The binder covers a surface of an SDR family NAD(P)-dependent oxidoreductase from Bacilli, made up of two helices, a strand and their adjoining loops. The binder is a nanobody, and residues are numbered sequentially along each chain rather than by an antibody scheme. All structures and binding outcomes here are computed predictions, and none has been measured.

Target sequence: MNLDLRGKTALVTGSTSGIGKAIAASLAKEGASVIINGRRQEKVNQTIDELKGQFPEAVLQAAPYDLGTEKGCQSLLAAFPDGDI

Starting nanobody: QVQLQESGGGLVQTGGSLRLSCKASGRTSILRSMAWSRQAPGKQREFVASIILAAGNSYYSGSVKGRFTVSRDNAKETVYLQMNDLKPEDSAVYYCAAARKVYQGRYLNYYEYWGRGTQVTVSS

In the starting model, CDR2 lies against target Q41, E42, N45, Y65 and A79, and R32 of CDR1 forms a salt bridge with target D84. CDR3 follows the target strand from V59 to A62 and reaches the helix bearing D49 and K52. Edits always refer to the nanobody. Each mutant is built on and compared with the reference, the best design so far, which is initially the starting sequence.

N57M/G105K is predicted to bind much worse. In the reference, CDR2 residue N57 hydrogen-bonds to target Y65 and rests against it, while G105 in CDR3 only grazes target N45 and D49. Methionine lacks the amide for that bond, and lysine may constrain the loop, but the mutant cannot be placed reliably enough to test either idea.

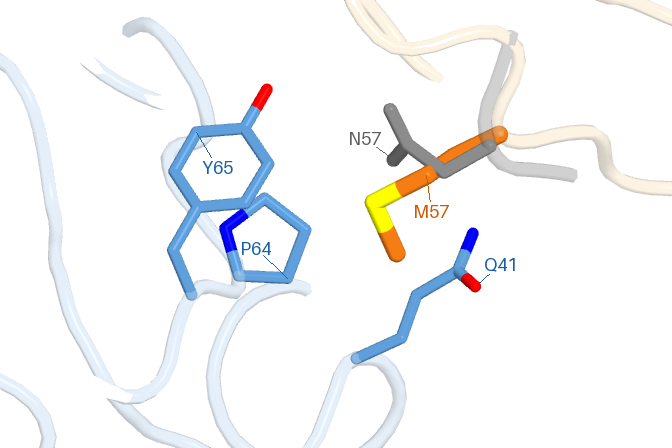
N57M near target Q41, P64 and Y65, with the old side chain gray, the new one orange and target residues blue. Only one of the repeated predictions is pictured each time, with dashes for its possible hydrogen bonds; the description keeps to bonds found in a majority of the models.

With A55V/Q104L/Y107H, computed binding goes up sharply, and this mutant becomes the reference. In CDR2, A55 touched only target A79, whereas the branched valine also reaches Y65 and S75. In CDR3, L104 trades a backbone hydrogen bond to target N45 for packing against Q41, and H107 hydrogen-bonds to target D49 where tyrosine leaned on K52. Nanobody R32 and A54 gain contact with target P81 and A78, respectively, while nanobody Y59 loses its hold on the first helix. The gain cannot be assigned to one edit.

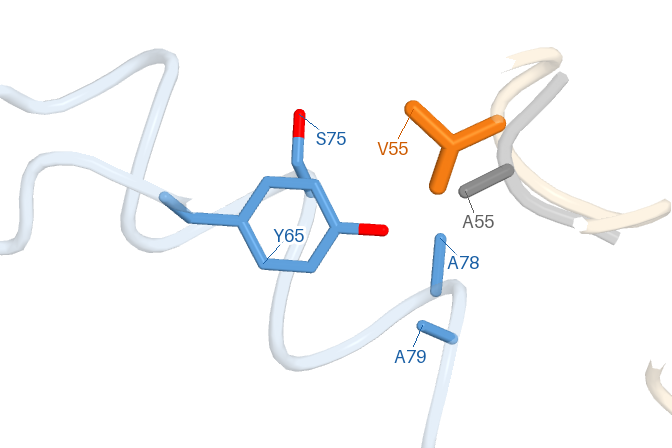
A55V beside target Y65, S75, A78 and A79.

N57Y/V102Y/H107K is far inferior by the score and yields no dependable pose. The reference V102 makes backbone hydrogen bonds with target Q61 and A62 while nestling against A79 and F80, a space that may be too small for tyrosine. The side chains that bond to target Y65 and D49 are also replaced, so several causes are possible.

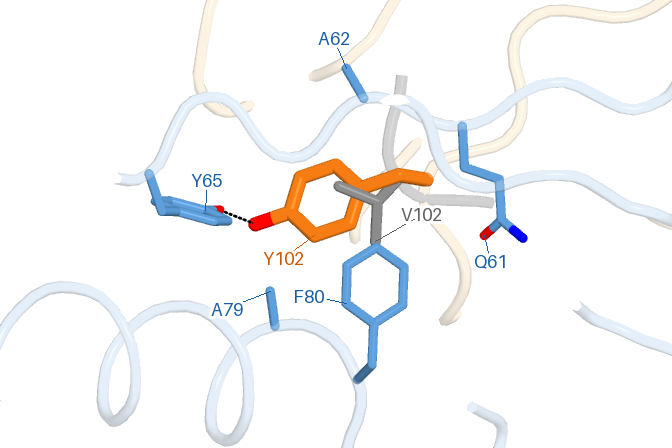
V102Y with target Q61, A62, Y65, A79 and F80.

Computed binding also drops steeply for R32W/I52N/K101Q, whose placement is uncertain. In the reference, R32 lies on target P81, I52 skirts the region around target P64, and K101 lies along target V59 and Q61. Losing the charge near target D84 or making position 52 polar could matter, although there are no trustworthy new contacts to show it.

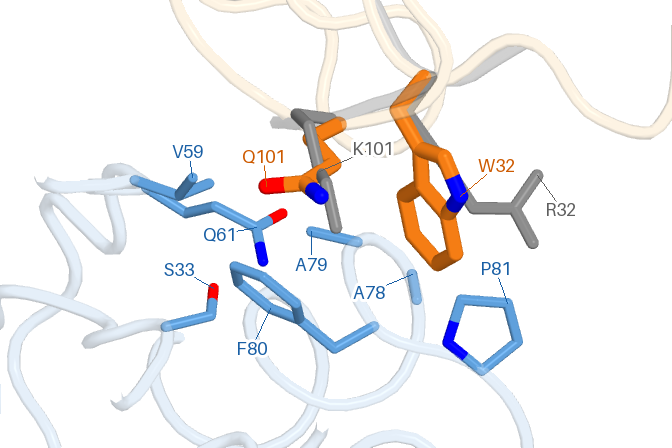
K101Q and R32W, laid onto the reference pose, near target V59, Q61, F80 and P81.

L104P/H107Y/Y110L is predicted to bind worse. P104 packs against target I48 instead of Q41, and Y107 keeps the hydrogen bond to target D49 while adding contact with K52. Y110 lay against target K52 and bonded to the L60 backbone, but leucine makes no lasting contact. That loss, or the rigidity of proline, may outweigh the additions.

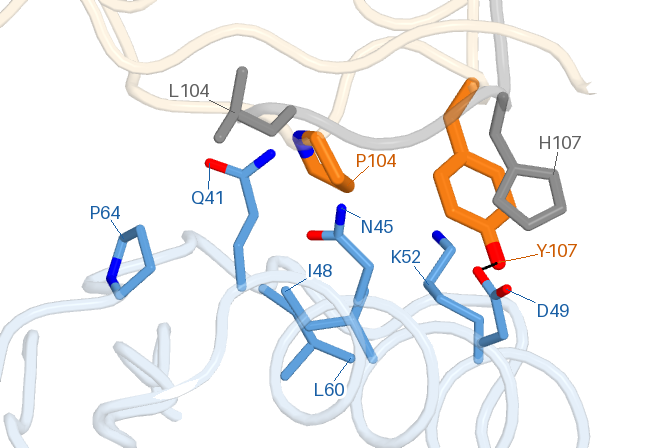
L104P and H107Y facing target Q41, I48, D49 and K52.

K101G/Y110D is far superior by the score and takes over as the reference. D110 gives up the tyrosine's contacts for a salt bridge with target K52. G101 scarcely reaches the strand on which lysine lay, and nanobody Y103 now settles against target V59, L60 and Q61. Removing two large side chains plausibly makes room for that ring, though the share of each edit is unresolved.

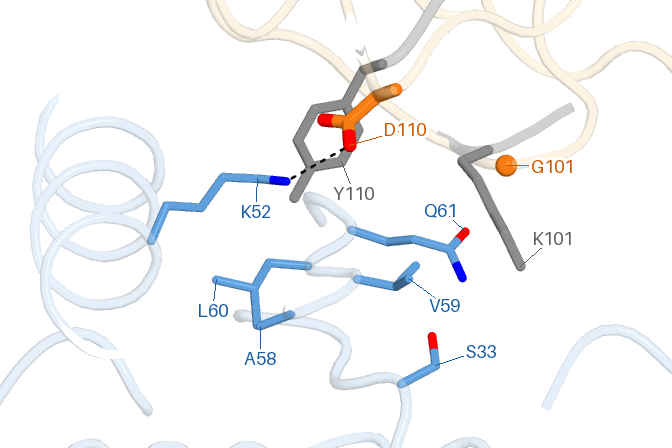
Y110D and K101G near target K52, V59, L60 and Q61.

For V55Y/V102I, computed binding goes down markedly. I102 preserves the backbone bonds and adds contact with target A79, but Y55 sits on target S75 and A78, leaving Y65 and A79. Nanobody N57 also loses target Y65, and A54 loses target A78, suggesting that the added bulk displaces CDR2.

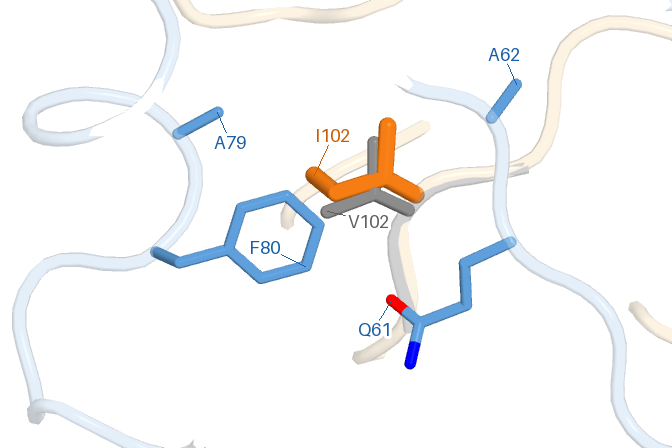
V102I beside target Q61, A62, A79 and F80.

G101S/V102F is predicted to bind far worse, with no reliable arrangement of the complex. Glycine made little contact, whereas valine fitted against target F80 with its backbone paired to the strand. A phenyl ring may crowd that pairing, although an effect of serine on the loop cannot be excluded.

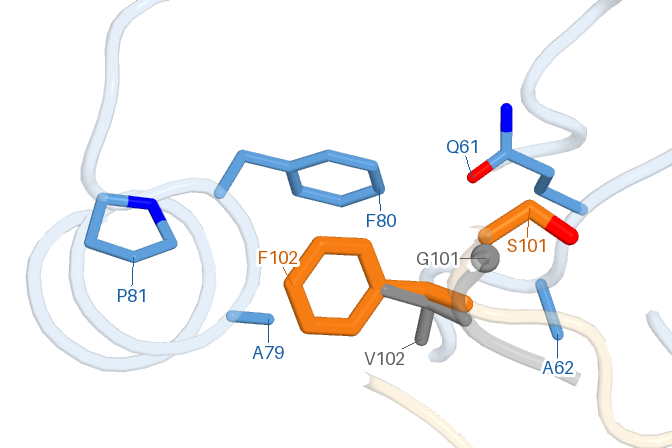
V102F and G101S near target Q61, A62, A79, F80 and P81.

V55A/R106G leaves computed binding essentially unchanged, and the reference is retained. Alanine keeps contact with target Y65 but not S75 or A79, and glycine abolishes the CDR3 salt bridge from R106 to target D49. Unless the edits offset each other, neither the extra reach of valine nor this ion pair appears essential.

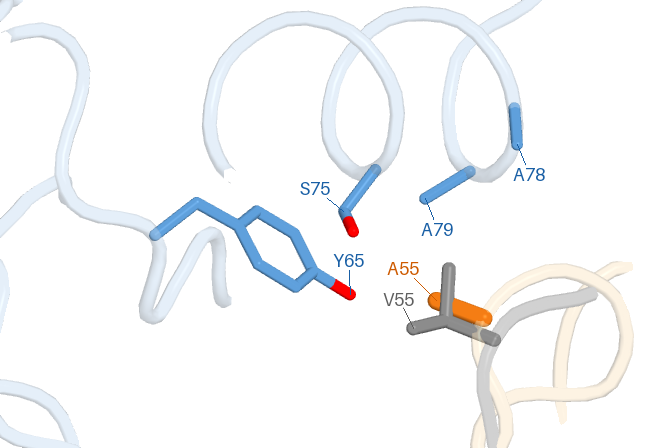
V55A with target Y65, S75, A78 and A79.

V55W/Y59H/Y103S is greatly inferior by the score, and its pose is unresolved. Tryptophan may overfill the space valine occupies among target Y65, S75 and A79, while serine removes the ring that covered the target strand. Nanobody Y59 only brushed target Q41 and N45, making its replacement a less obvious cause.

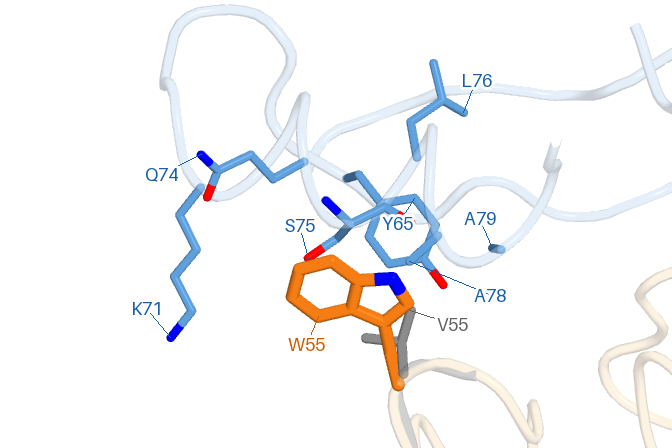
V55W, laid onto the reference pose, near target Y65, S75, A78 and A79.

Computed binding goes down with L104A/H107Y. A104 loses the packing on target Q41 and forms a backbone hydrogen bond to N45. Y107 retains the histidine's contacts with target D49 and K52 and adds I48, so a broader footprint does not ensure a better prediction. As with L104P/H107Y/Y110L, losing leucine and restoring tyrosine cannot be told apart.

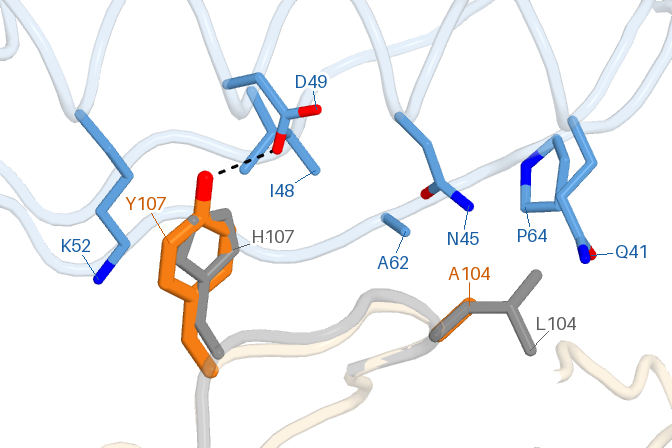
H107Y and L104A facing target Q41, N45, I48, D49 and K52.

N57R/R106D is predicted to bind much worse. The long R57 leaves target Y65 and hydrogen-bonds to Q41 and the P64 backbone, while nanobody V55 also loses Y65. D106 puts a negative charge beside target D49. Since removing the salt bridge was tolerated earlier, repulsion or the rearranged CDR2 is the likelier explanation.

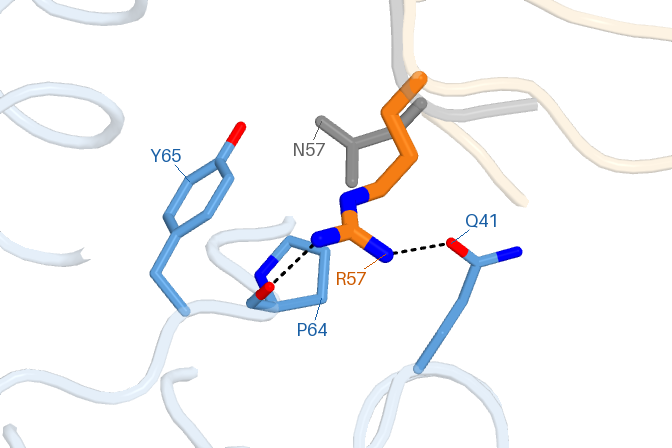
N57R among target Q41, P64 and Y65.

V55Y/N57F ranks far below the reference by the score. F57 packs against target P64 and Y65 but has no side-chain group to replace the asparagine's hydrogen bond. Y55 keeps only target S75 from the contacts of valine. Aromatic bulk appears a poor substitute for the compact fit around target Y65.

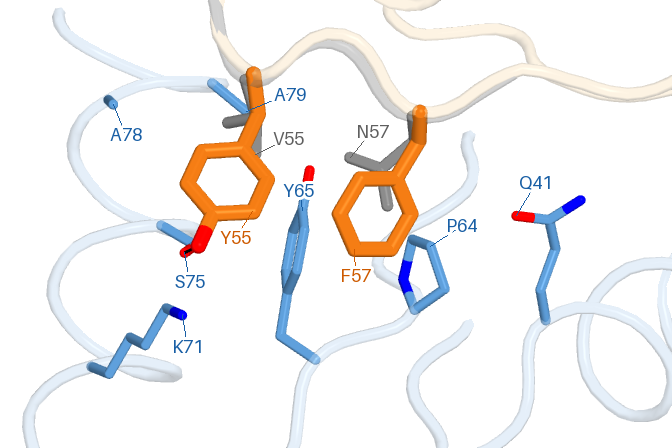
V55Y and N57F near target P64, Y65, S75 and A79.

R32A/I52T/N57M brings a large fall in computed binding. A32 loses both the packing on target P81 and the salt bridge with D84, and T52 no longer reaches target P64. M57 touches P64 but abandons target Y65, and nanobody A54 leaves target A78. The decline may reflect this combined loosening of CDR1 and CDR2.

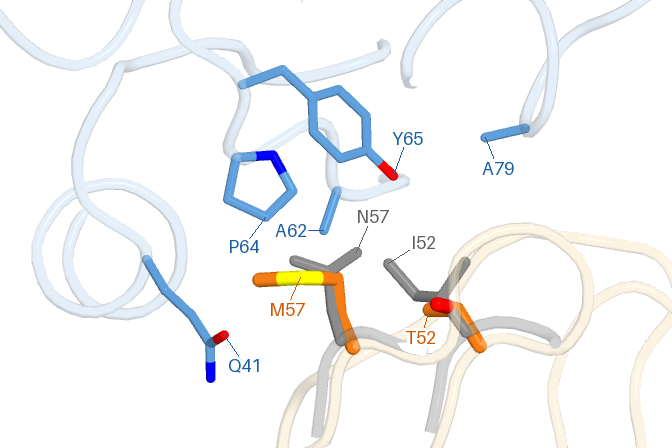
N57M and I52T near target A62, P64, Y65 and A79.

R106K/D110N is predicted to bind about as well as the reference, which stays in place. The salt bridges to target D49 and K52 both fade to marginal contacts, and nanobody H107 stops packing on D49. These ion pairs therefore seem to contribute little, perhaps because water competes for the charges. By inference, the earlier gain from K101G/Y110D owes more to clearing space than to adding a charge.

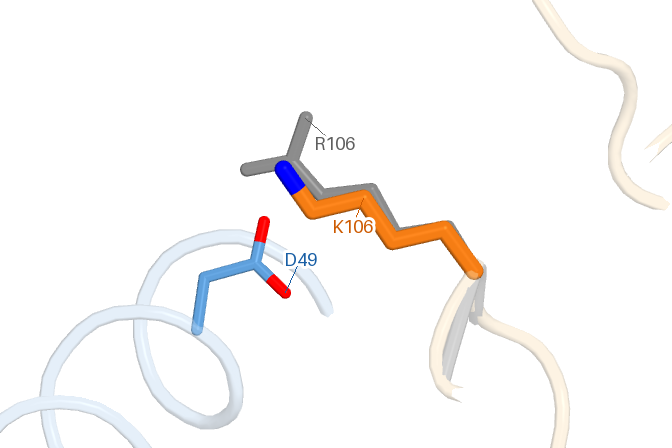
R106K beside target D49.

Y59F/L104I is likewise level by the score and is not carried forward. F59 stays as peripheral to target Q41 and N45 as tyrosine was, and I104 packs on Q41 as leucine did. Nanobody N57 gains a hydrogen bond to target Q41 without evident benefit. Both conservative replacements appear tolerated.

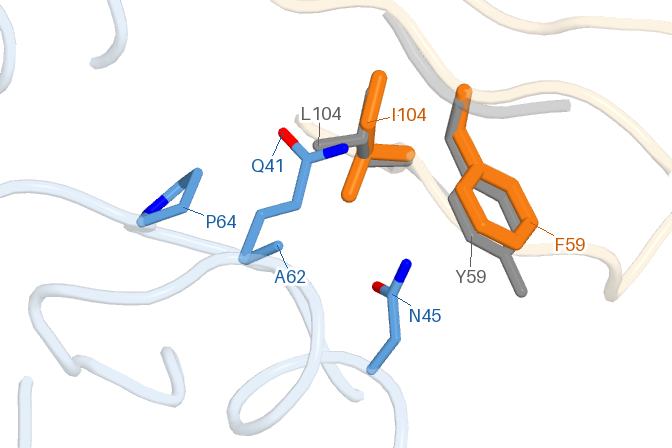
L104I and Y59F near target Q41, N45 and P64.

With V102E/Y103W/R106K, computed binding goes down steeply. W103 covers the same strand residues as tyrosine, and the weak contact of K106 with target D49 was tolerated before. E102 keeps the backbone bonds but hydrogen-bonds to target Y65, which nanobody N57 leaves for Q41; nanobody R32 also loses target P81. A charge beside target F80, competing for Y65, is a plausible cause, though tryptophan may contribute.

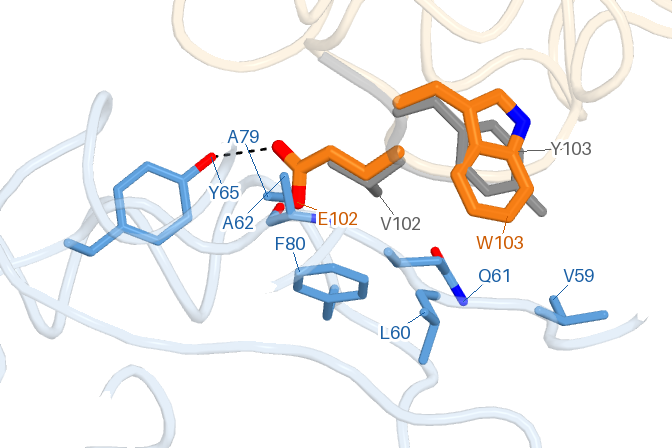
V102E and Y103W along target V59, L60, Q61, A62, Y65 and F80.

N57T/Y103E is predicted to bind far worse. T57 preserves both the hydrogen bond and the packing with target Y65, whereas E103 merely skims target L60 in place of the ring's broad contact with the strand. CDR2 contacts also shift, with nanobody Y59 regaining target Q41 and E42 and V55 replacing A54 against target A78. Loss of the aromatic cover is the more apparent explanation, although it is not isolated.

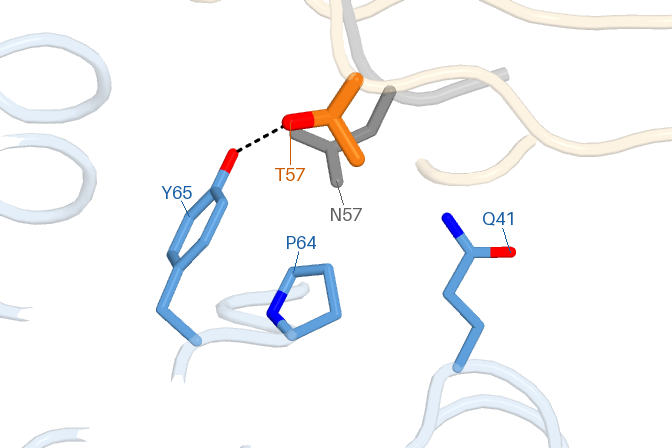
N57T beside target Q41, P64 and Y65.

The best design overall carries A55V/K101G/Q104L/Y107H/Y110D. It is predicted to bind far better than the starting nanobody, and its interface is modelled with confidence.

Final nanobody: QVQLQESGGGLVQTGGSLRLSCKASGRTSILRSMAWSRQAPGKQREFVASIILAVGNSYYSGSVKGRFTVSRDNAKETVYLQMNDLKPEDSAVYYCAAARGVYLGRHLNDYEYWGRGTQVTVSS

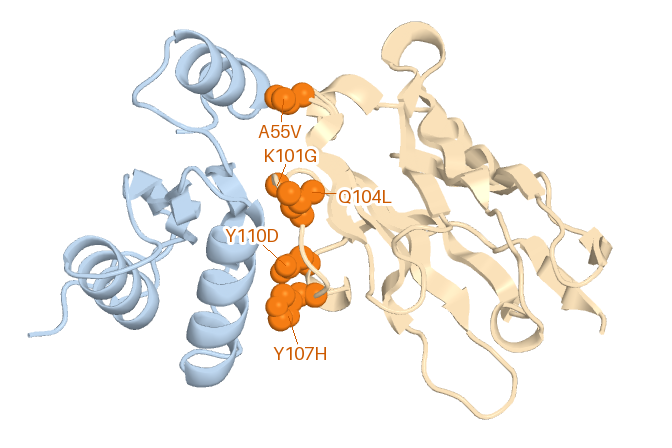
The whole final complex, with the target pale blue, the nanobody pale orange and side chains that differ from the start shown as orange spheres.

The predictions favor a binder that fits closely along the target's V59 to A62 strand and around Y65, with the caveat that every mutant combines edits. On the nanobody, they favor a compact, nonpolar valine at 102, paired to the strand through its backbone and resting on target F80, and tyrosine at 103 over the strand, with glycine at 101 and a short polar residue at 110 apparently leaving it room. Target Y65 is best served by a small hydrogen-bonding residue such as asparagine at 57, with valine or alanine at 55. Leucine or isoleucine at 104 suits target Q41, histidine at 107 suits target D49, and nanobody R32 and I52 are worth retaining against target D84 and P64, respectively. The salt bridges from 106 and 110 appear optional. The predictions disfavor aromatic bulk at 55, long or aromatic side chains at 57, larger or charged ones at 102, small or acidic ones at 103, and a negative charge facing target D49.